The site on the chemotaxis protein CheW from Sphingorhabdus soli poses a mixed chemical problem. It offers the edge of a β-strand, with backbone groups free to hydrogen bond, amid hydrophobic side chains interspersed with charged ones. A binder has to cover the greasy parts without stranding the polar groups.

The target sequence is: MERLYLIAQLAGTRVALRSSDVDSVVIVRNVTPVPQTQPHLVGLFALRSRVMTLIDARVVVGADTAAHGADGDKAIVVKVGGHAYGIIADAVEDACFLDGEELPIRGKLSPGWRAIAEAMIEHAGETVLVVNPERLVNPPLAHAA

The starting design, a 63-residue minibinder, is: MRIVRKERVYRDGEVVYELTLEDGSIVYVTEDQLEAEILFIHDEDGEPVYVIDSDGNVLKSRR

Predicted structure:
């Protein structure tokens, strides 16, 4: 069974997101900063009539300690709990059908990556992580110092 | 496949865009959705049906 995925790079790592979890990819402009109550939140982005909270995946996986500005970056738009969020990506590569099965994660992952990854899948002769965007929006507490 | 026609229409009191695909299918999108670099269209069950890029290329999911 072929399934549709979005292939992107988050925090320097190529990942796959299930298309059922993704609404769109947009370019971010004019981010409104918010008081930092959670370190992975970048700010708010308004696209015409929609407002979404922007997430910095680097902070979530422990590759950085605080979010920074995102103007000009691409964001992967997802809906979690009835609210729209944008996950800032280093790159968005392609939306494509993959005919391999999702496999259990094998090998070692850092705690940050293990917190958001659910599976592995083959793409173009390479194994990539399948990540859950809900965990990017609501990261587990394990990253707290 | 590709988008072969794009028409601005009024639907339920809103301005939307009616997209006609090469296979004759019709998709309705908002102006916000047209600005996306990549747009995913889902059915009522949350299953993906179409992926549309900014160049007008369309991937149709299998059923």
């Amino acid at each position: 069974m072929e399934r549709l995925y979005l292939i992107a790079q988050l925090a320097g790592t190529r990942v796959a997101l299930r298309s059922s979890d993704v609404d769109s990819v947009v370019i971010v402009r004019n981010v409104t900063p918010v008081p930092q109550t959670q370190p992975h939140l970048v700010g708010l982005f308004a696209l015409r009539s929609r407002v979404m909270t922007l997430i910095d995946a680097r902070v979530v996986v422990g590759a950085d300690t605080a979010a920074h500005g995102a103007d000009g970056d691409k964001a992967i738009v997802v809906k979690v709990g009835g609210h729209a969020y944008g996950i800032i990506a280093d790159a968005v590569e392609d939306a494509c059908f993959l005919d391999g099965e999702e496999l259990p994660i094998r090998g070692k992952l850092s705690p940050g990556w293990r917190a958001i990854a659910e599976a592995m899948i083959e793409h173009a002769g390479e194994t990539v992580l399948v990540v859950n965007p809900e965990r990017l929006v609501n990261p587990p507490l394990a990253h707290a110092a | 496949m590709r988008i072969v026609r794009k028409e601005r229409v009024y639907r339920d009191g809103e301005v939307v865009y009616e997209l006609t695909l090469e296979d004759g299918s019709i998709v309705y999108v908002t102006e916000d959705q047209l600005e996306a670099e990549i747009l995913f269209i889902h059915d009522e069950d949350g299953e993906p049906v179409y992926v549309i890029d900014s160049d007008g290329n369309v991937l149709k999911s299998r059923r």

All structures and binding effects described here are computational predictions, with no experimental measurement behind them.

In the starting model, the binder's fourth strand pairs with the target, Glu37 and Ile38 bonding to the backbone of Val25, and Phe40 to that of Asp23. The binder's helix presents Glu31, Asp32 and Glu35 near the target's Leu47 and Arg48.

## Trial 1: Histidine in the helix

Asp32His leaves predicted binding essentially unchanged. The binder's aspartate touches target Leu47 and Arg48 and hydrogen bonds to Ser49. Histidine keeps the first two, but reaches Arg50 and hydrogen bonds there instead. The exchange seems an even one, and the starting design stays in place.

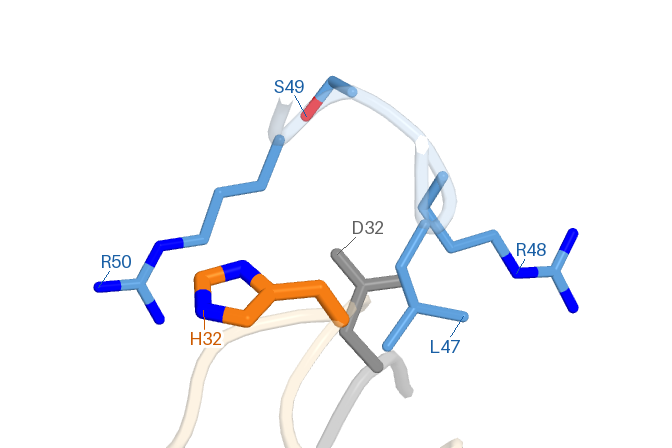
Asp32His, with the old side chain in gray, the new one in orange and target Leu47, Arg48, Ser49 and Arg50 in blue. Dashes in these pictures mark polar contacts in a single prediction; the discussion ignores those that don't recur across predictions.

## Trial 2: Helix and strand together

With Asp32Asn/Phe40Leu, predicted binding is weaker. Binder Asn32 trades the target's Arg48 and Ser49 for Arg50. On the strand, Leu40 keeps the backbone bond to Asp23 and picks up Leu4, but loses the ring's contacts with Leu6 and Ala95. Poorer filling of this hydrophobic patch is a plausible cause, though either replacement could be responsible. Neither is kept.

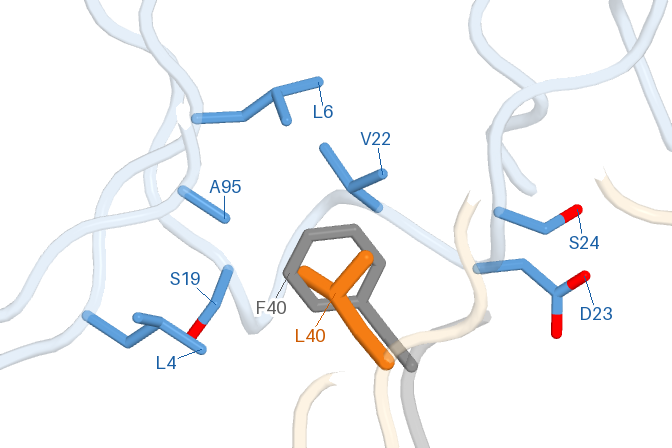
Phe40Leu among target Leu4, Leu6, Ser19, Val22, Asp23 and Ala95.

## Trial 3: A different ring at 42

His42Phe reduces predicted binding and is dropped. The binder's histidine hydrogen bonds to the backbone of target Ser19 and Val22, whereas phenylalanine, with no polar ring atoms, can only rest against Ser19. Leaving those backbone groups without their partner is the likely cost.

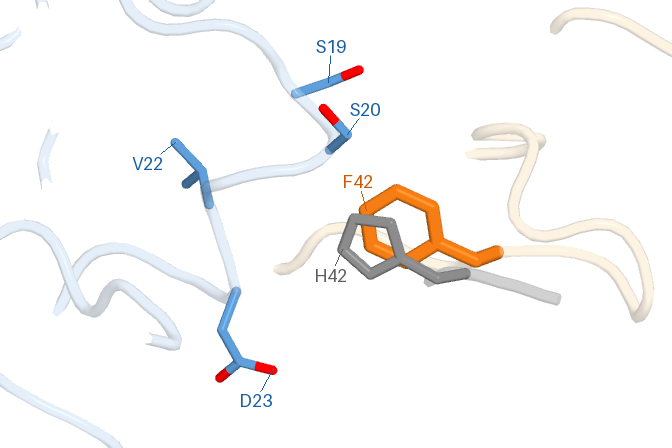
His42Phe beside target Ser19, Ser20, Val22 and Asp23.

## Trial 4: Neighbors on the pairing strand

Ile38Glu/Leu39Pro makes predicted binding far weaker, and the variant has no reliable bound position. Binder Ile38 normally lies against target Val25, while Leu39 only grazes Asp23 and Ser24. Glutamate would put a charge against a hydrophobic surface, and proline removes a backbone NH and tends to disrupt strands. Either could spoil the pairing, and both are discarded.

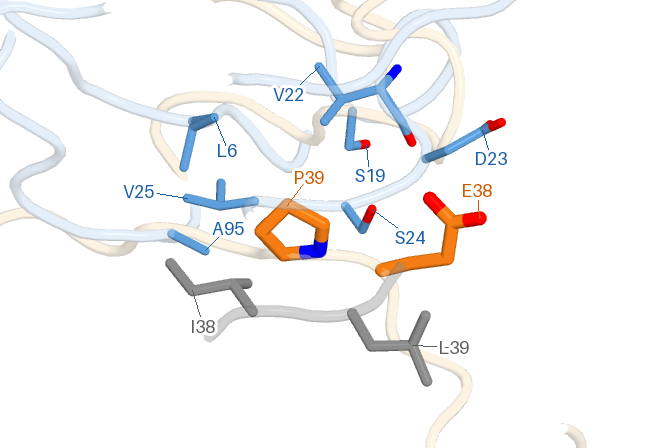
Ile38Glu/Leu39Pro laid onto the earlier design's pose, near target Asp23, Ser24 and Val25.

## Trial 5: The start of the strand

Predicted binding is about the same with Ala36Thr/Glu37Phe. Binder Thr36 meets target Ser24 and Val26 more fully than alanine does. Phe37 keeps the backbone bond to Val25 and swaps Ile27 for Lys74. Elsewhere, the target's Asp94 gains a hydrogen bond from binder Ser54 but also sits near the like-charged Asp53. Gains and losses may cancel, and the pair is not adopted.

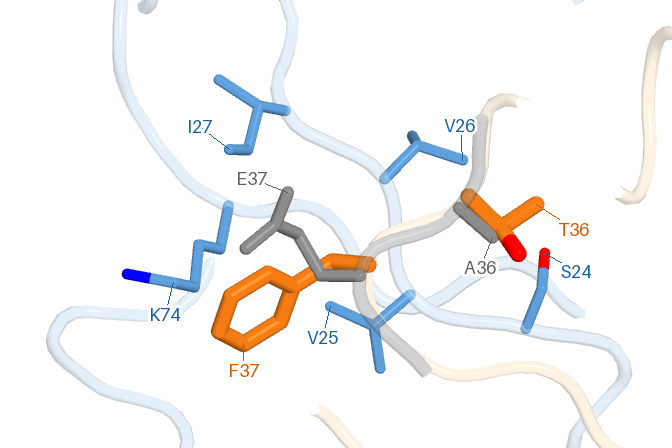
Ala36Thr/Glu37Phe with target Ser24, Val25, Val26, Ile27 and Lys74.

## Trial 6: Tyrosine near the C-terminus

Arg62Tyr gives weaker predicted binding. The binder's salt bridge to target Glu2 gives way to a hydrogen bond with that residue's backbone and a contact with Phe97. Farther off, binder His42 loses its bond to Val22, and Pro48 leaves Ser19. These shifts may matter as much as the local change. Arginine stays.

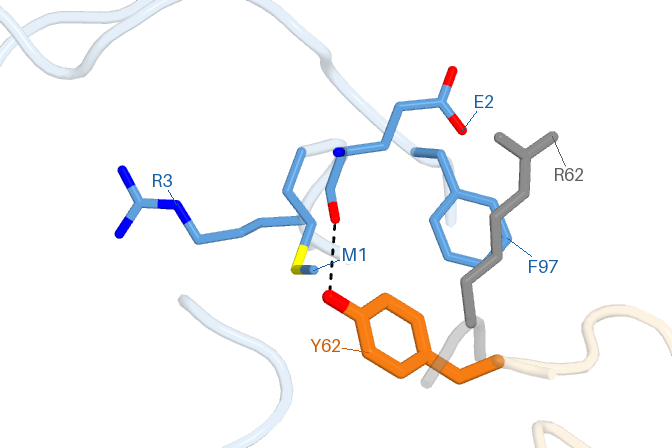
Arg62Tyr near target Met1, Glu2, Arg3 and Phe97.

## Trial 7: Two aspartates replaced

Under Asp32Tyr/Asp55Asn, predicted binding is stronger. Binder Tyr32 gives up the bond to target Ser49 but spreads across Leu47, Arg48, Arg50 and Met52 and hydrogen bonds to Asp23, as neighboring Gln33 now does too. A ring tipped with a hydroxyl suits such a partly greasy, partly polar surface.

Binder position 55 has no consistent contact before or after, so tyrosine is the likelier contributor, although it is not tested alone. Both replacements go into the best design so far.

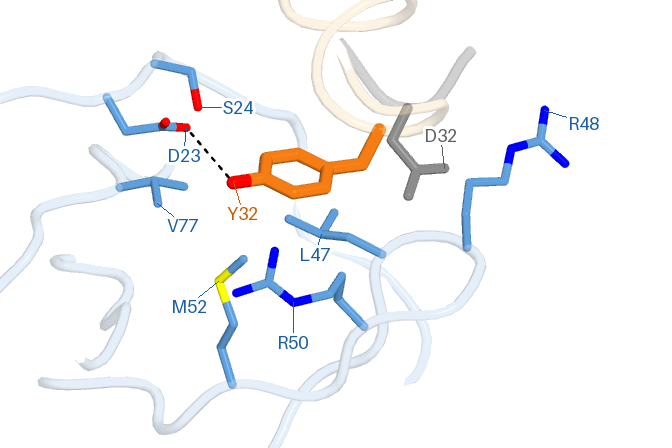
Asp32Tyr among target Asp23, Leu47, Arg48, Arg50 and Met52.

## Trial 8: Tryptophan on the strand

Leu39Trp reduces predicted binding sharply, leaving the placement of the binder uncertain. Its leucine only brushes target Asp23 and Ser24, so the contacts do not explain the loss. Leu39 may help hold the binder's own strand in shape, and it is retained.

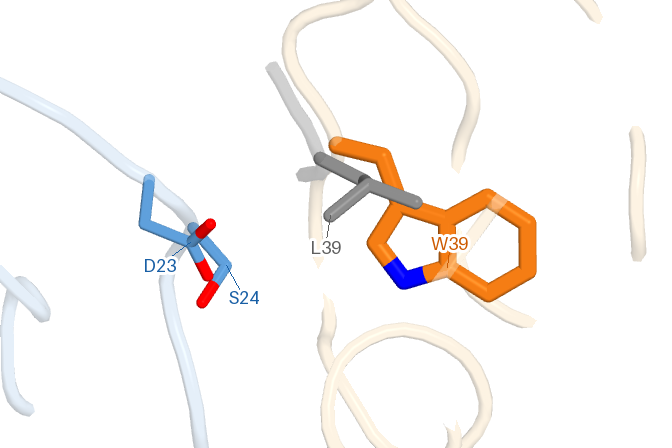
Leu39Trp beside target Asp23 and Ser24.

## Trial 9: Alanine in the helix

Glu35Ala makes no appreciable difference to predicted binding. The binder loses a salt bridge to target Arg48, and the alanine touches Leu47 instead. The bridge may be dispensable because binder Glu31 also pairs with that arginine. The replacement is not carried forward.

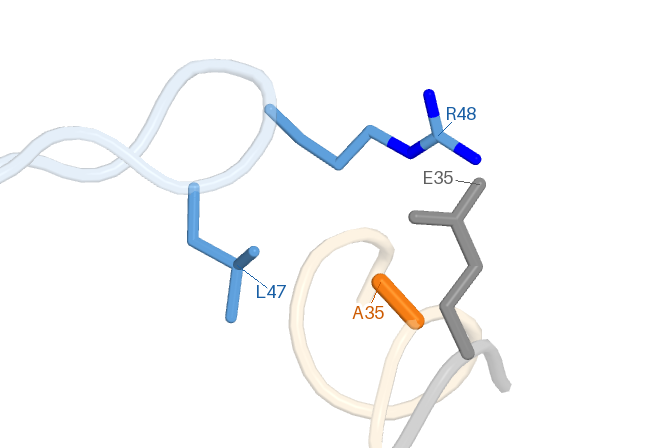
Glu35Ala next to target Leu47 and Arg48.

## Trial 10: Serine at 38

With Ile38Ser, predicted binding is much weaker and no trustworthy complex emerges. In the best design so far, binder Ile38 contacts target Val25 and Asp94. Serine could make the same backbone bond to Val25, so the loss probably reflects the missing hydrophobic, strand-favoring side chain, which the glutamate of trial 4 also lacks. Isoleucine stays.

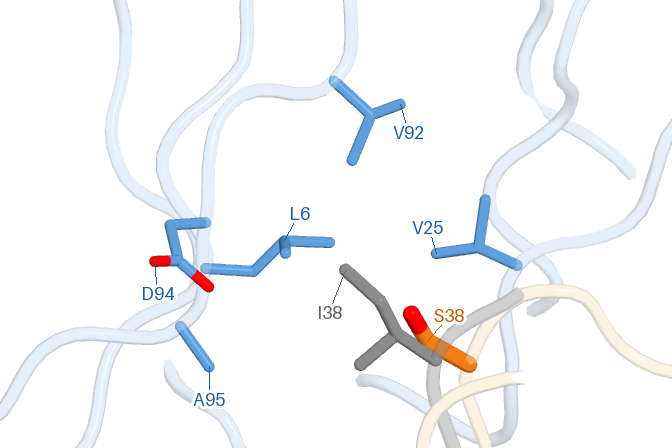
Ile38Ser among target Leu6, Val25, Val92, Asp94 and Ala95.

## Trial 11: Serine at 39

Leu39Ser also leaves predicted binding far weaker, with the binding mode unresolved. The binder's leucine has little contact with target Asp23 and Ser24 to lose. Since both a larger and a smaller residue fare badly, its size and shape may be needed to support the binder's fold. It remains in place.

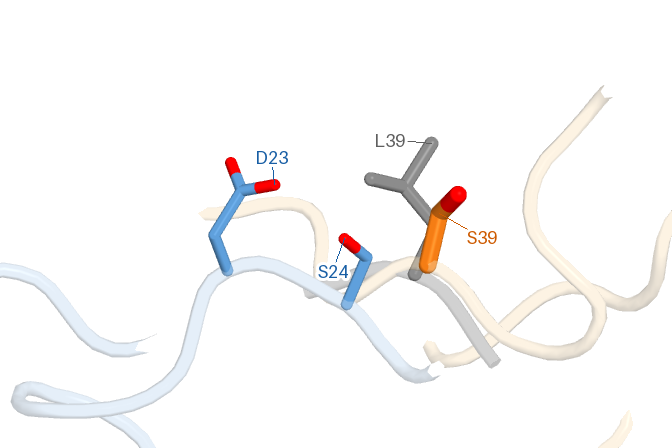
Leu39Ser beside target Asp23 and Ser24.

## Trial 12: A charge before the helix

Thr30Asp improves predicted binding. The binder's threonine has no lasting contact with the target, while aspartate forms salt bridges with Arg50 and Lys79. An idle loop position now complements a positive patch, which probably accounts for the gain. Asp30 joins the best design so far.

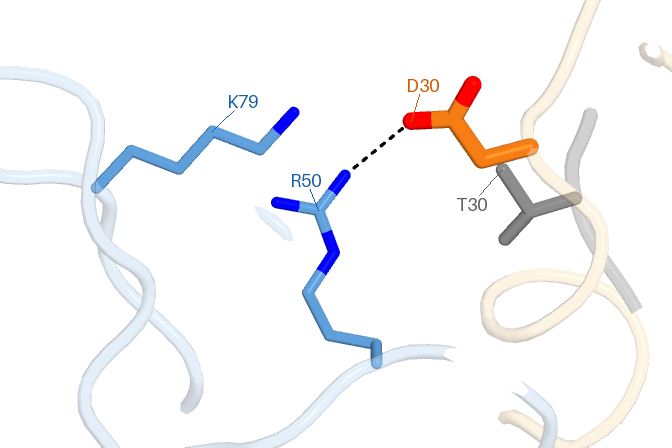
Thr30Asp with target Arg50 and Lys79.

## Trial 13: Isoleucine in the helix

Predicted binding drops steeply with Glu31Ile, and the model cannot place the binder with confidence. Its glutamate lies along target Arg48 and forms a salt bridge with it. Isoleucine cannot pair with that charge and is less suited to a helix. Glu31 is kept, and appears to matter much more than Glu35.

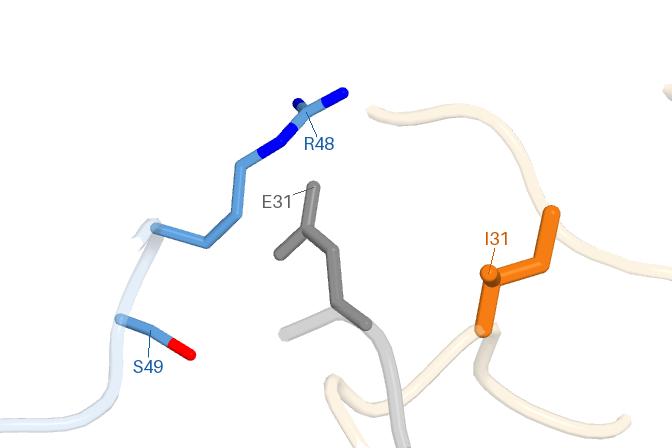
Glu31Ile laid onto the earlier design's pose, near target Arg48 and Ser49.

## Trial 14: Histidine near the C-terminus

Arg62His leaves predicted binding about level and is not adopted. By this stage, binder Arg62 hydrogen bonds to the backbone of target Glu2 and touches Phe97, while histidine merely skims Glu2. Those contacts seem to add little, and they do not explain why histidine is tolerated when tyrosine, in an earlier design, is not.

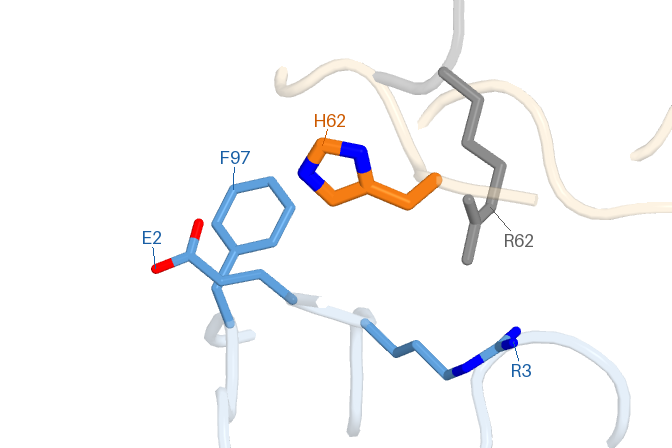
Arg62His near target Glu2, Arg3 and Phe97, with the old binder laid onto the new pose.

## Trial 15: Moving the acid

Asp30Ile/Tyr32Asp weakens predicted binding. Binder Ile30 touches target Arg50 but loses the salt bridges to it and Lys79. Asp32 makes its own bridge to Arg50, yet gives up tyrosine's contacts with Asp23 and Met52. The relocated charge apparently cannot make up for these losses, though their shares cannot be separated. Asp30 and Tyr32 stay.

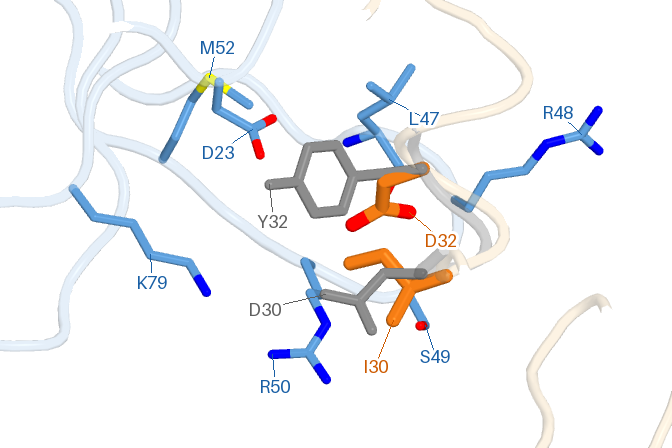
Asp30Ile/Tyr32Asp among target Asp23, Leu47, Arg50, Met52 and Lys79.

## Trial 16: A loop proline

Pro48Ala yields stronger predicted binding and is kept. The binder's proline rests against target Leu4 and Ser19, which alanine scarcely reaches, and binder Phe40 and Val51 also lose touch with Leu4. The contacts do not explain the improvement; perhaps the loop settles more easily without proline's constraint.

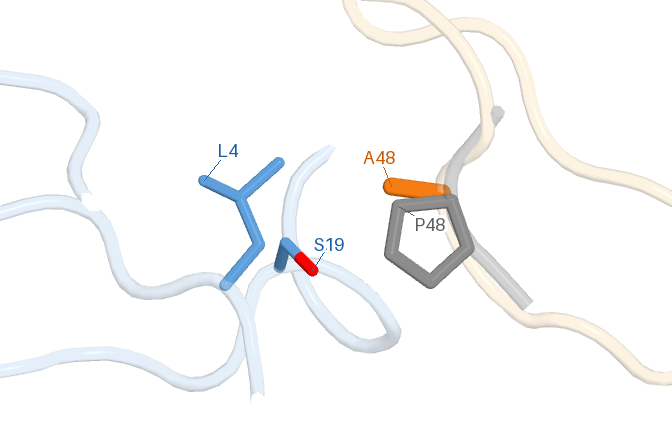
Pro48Ala near target Leu4 and Ser19.

## What the target wants

The best design overall carries Thr30Asp/Asp32Tyr/Pro48Ala/Asp55Asn. Its predicted binding is much stronger than that of the starting design, and its interface is modelled with confidence.

Its sequence is: MRIVRKERVYRDGEVVYELTLEDGSIVYVDEYQLEAEILFIHDEDGEAVYVIDSNGNVLKSRR

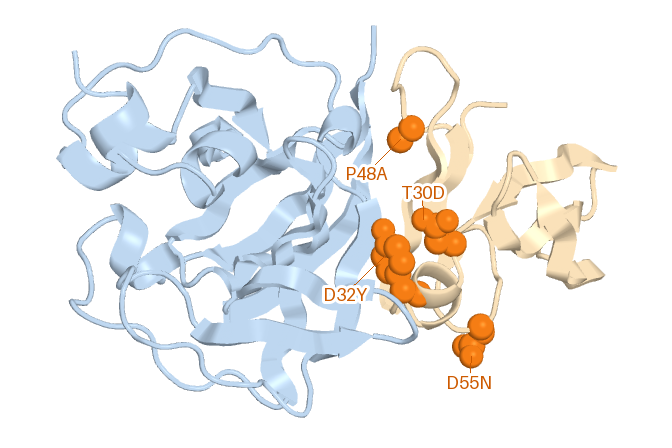
The final complex, with the target in pale blue, the binder in pale orange and side chains that differ from the start as orange spheres.

The predictions favor a binder strand paired with the backbone of target Asp23 and Val25. Along it, they favor hydrophobic Ile38 against Val25, Leu39 despite its slight contact, and a hydrogen-bonding residue such as His42 facing Ser19 and Val22. Phe40 covers Leu6, Val22 and Ala95, though its replacement is tested only in a pair.

Around the binder's helix, they favor acids at 30 and 31, facing target Arg50 and Arg48; Asp30's bridge to Lys79 does not persist in the final model. Position 32 appears best served by tyrosine, which spans Leu47 and Met52 while bonding to Asp23. Alanine is preferred to proline at 48, and positions 35 to 37 tolerate the changes tried.

The changes to avoid, by these predictions, are a polar residue at binder position 38, a much larger or smaller one at 39, tyrosine at 62, and hydrophobic replacements that remove the polar contacts of Glu31 or His42.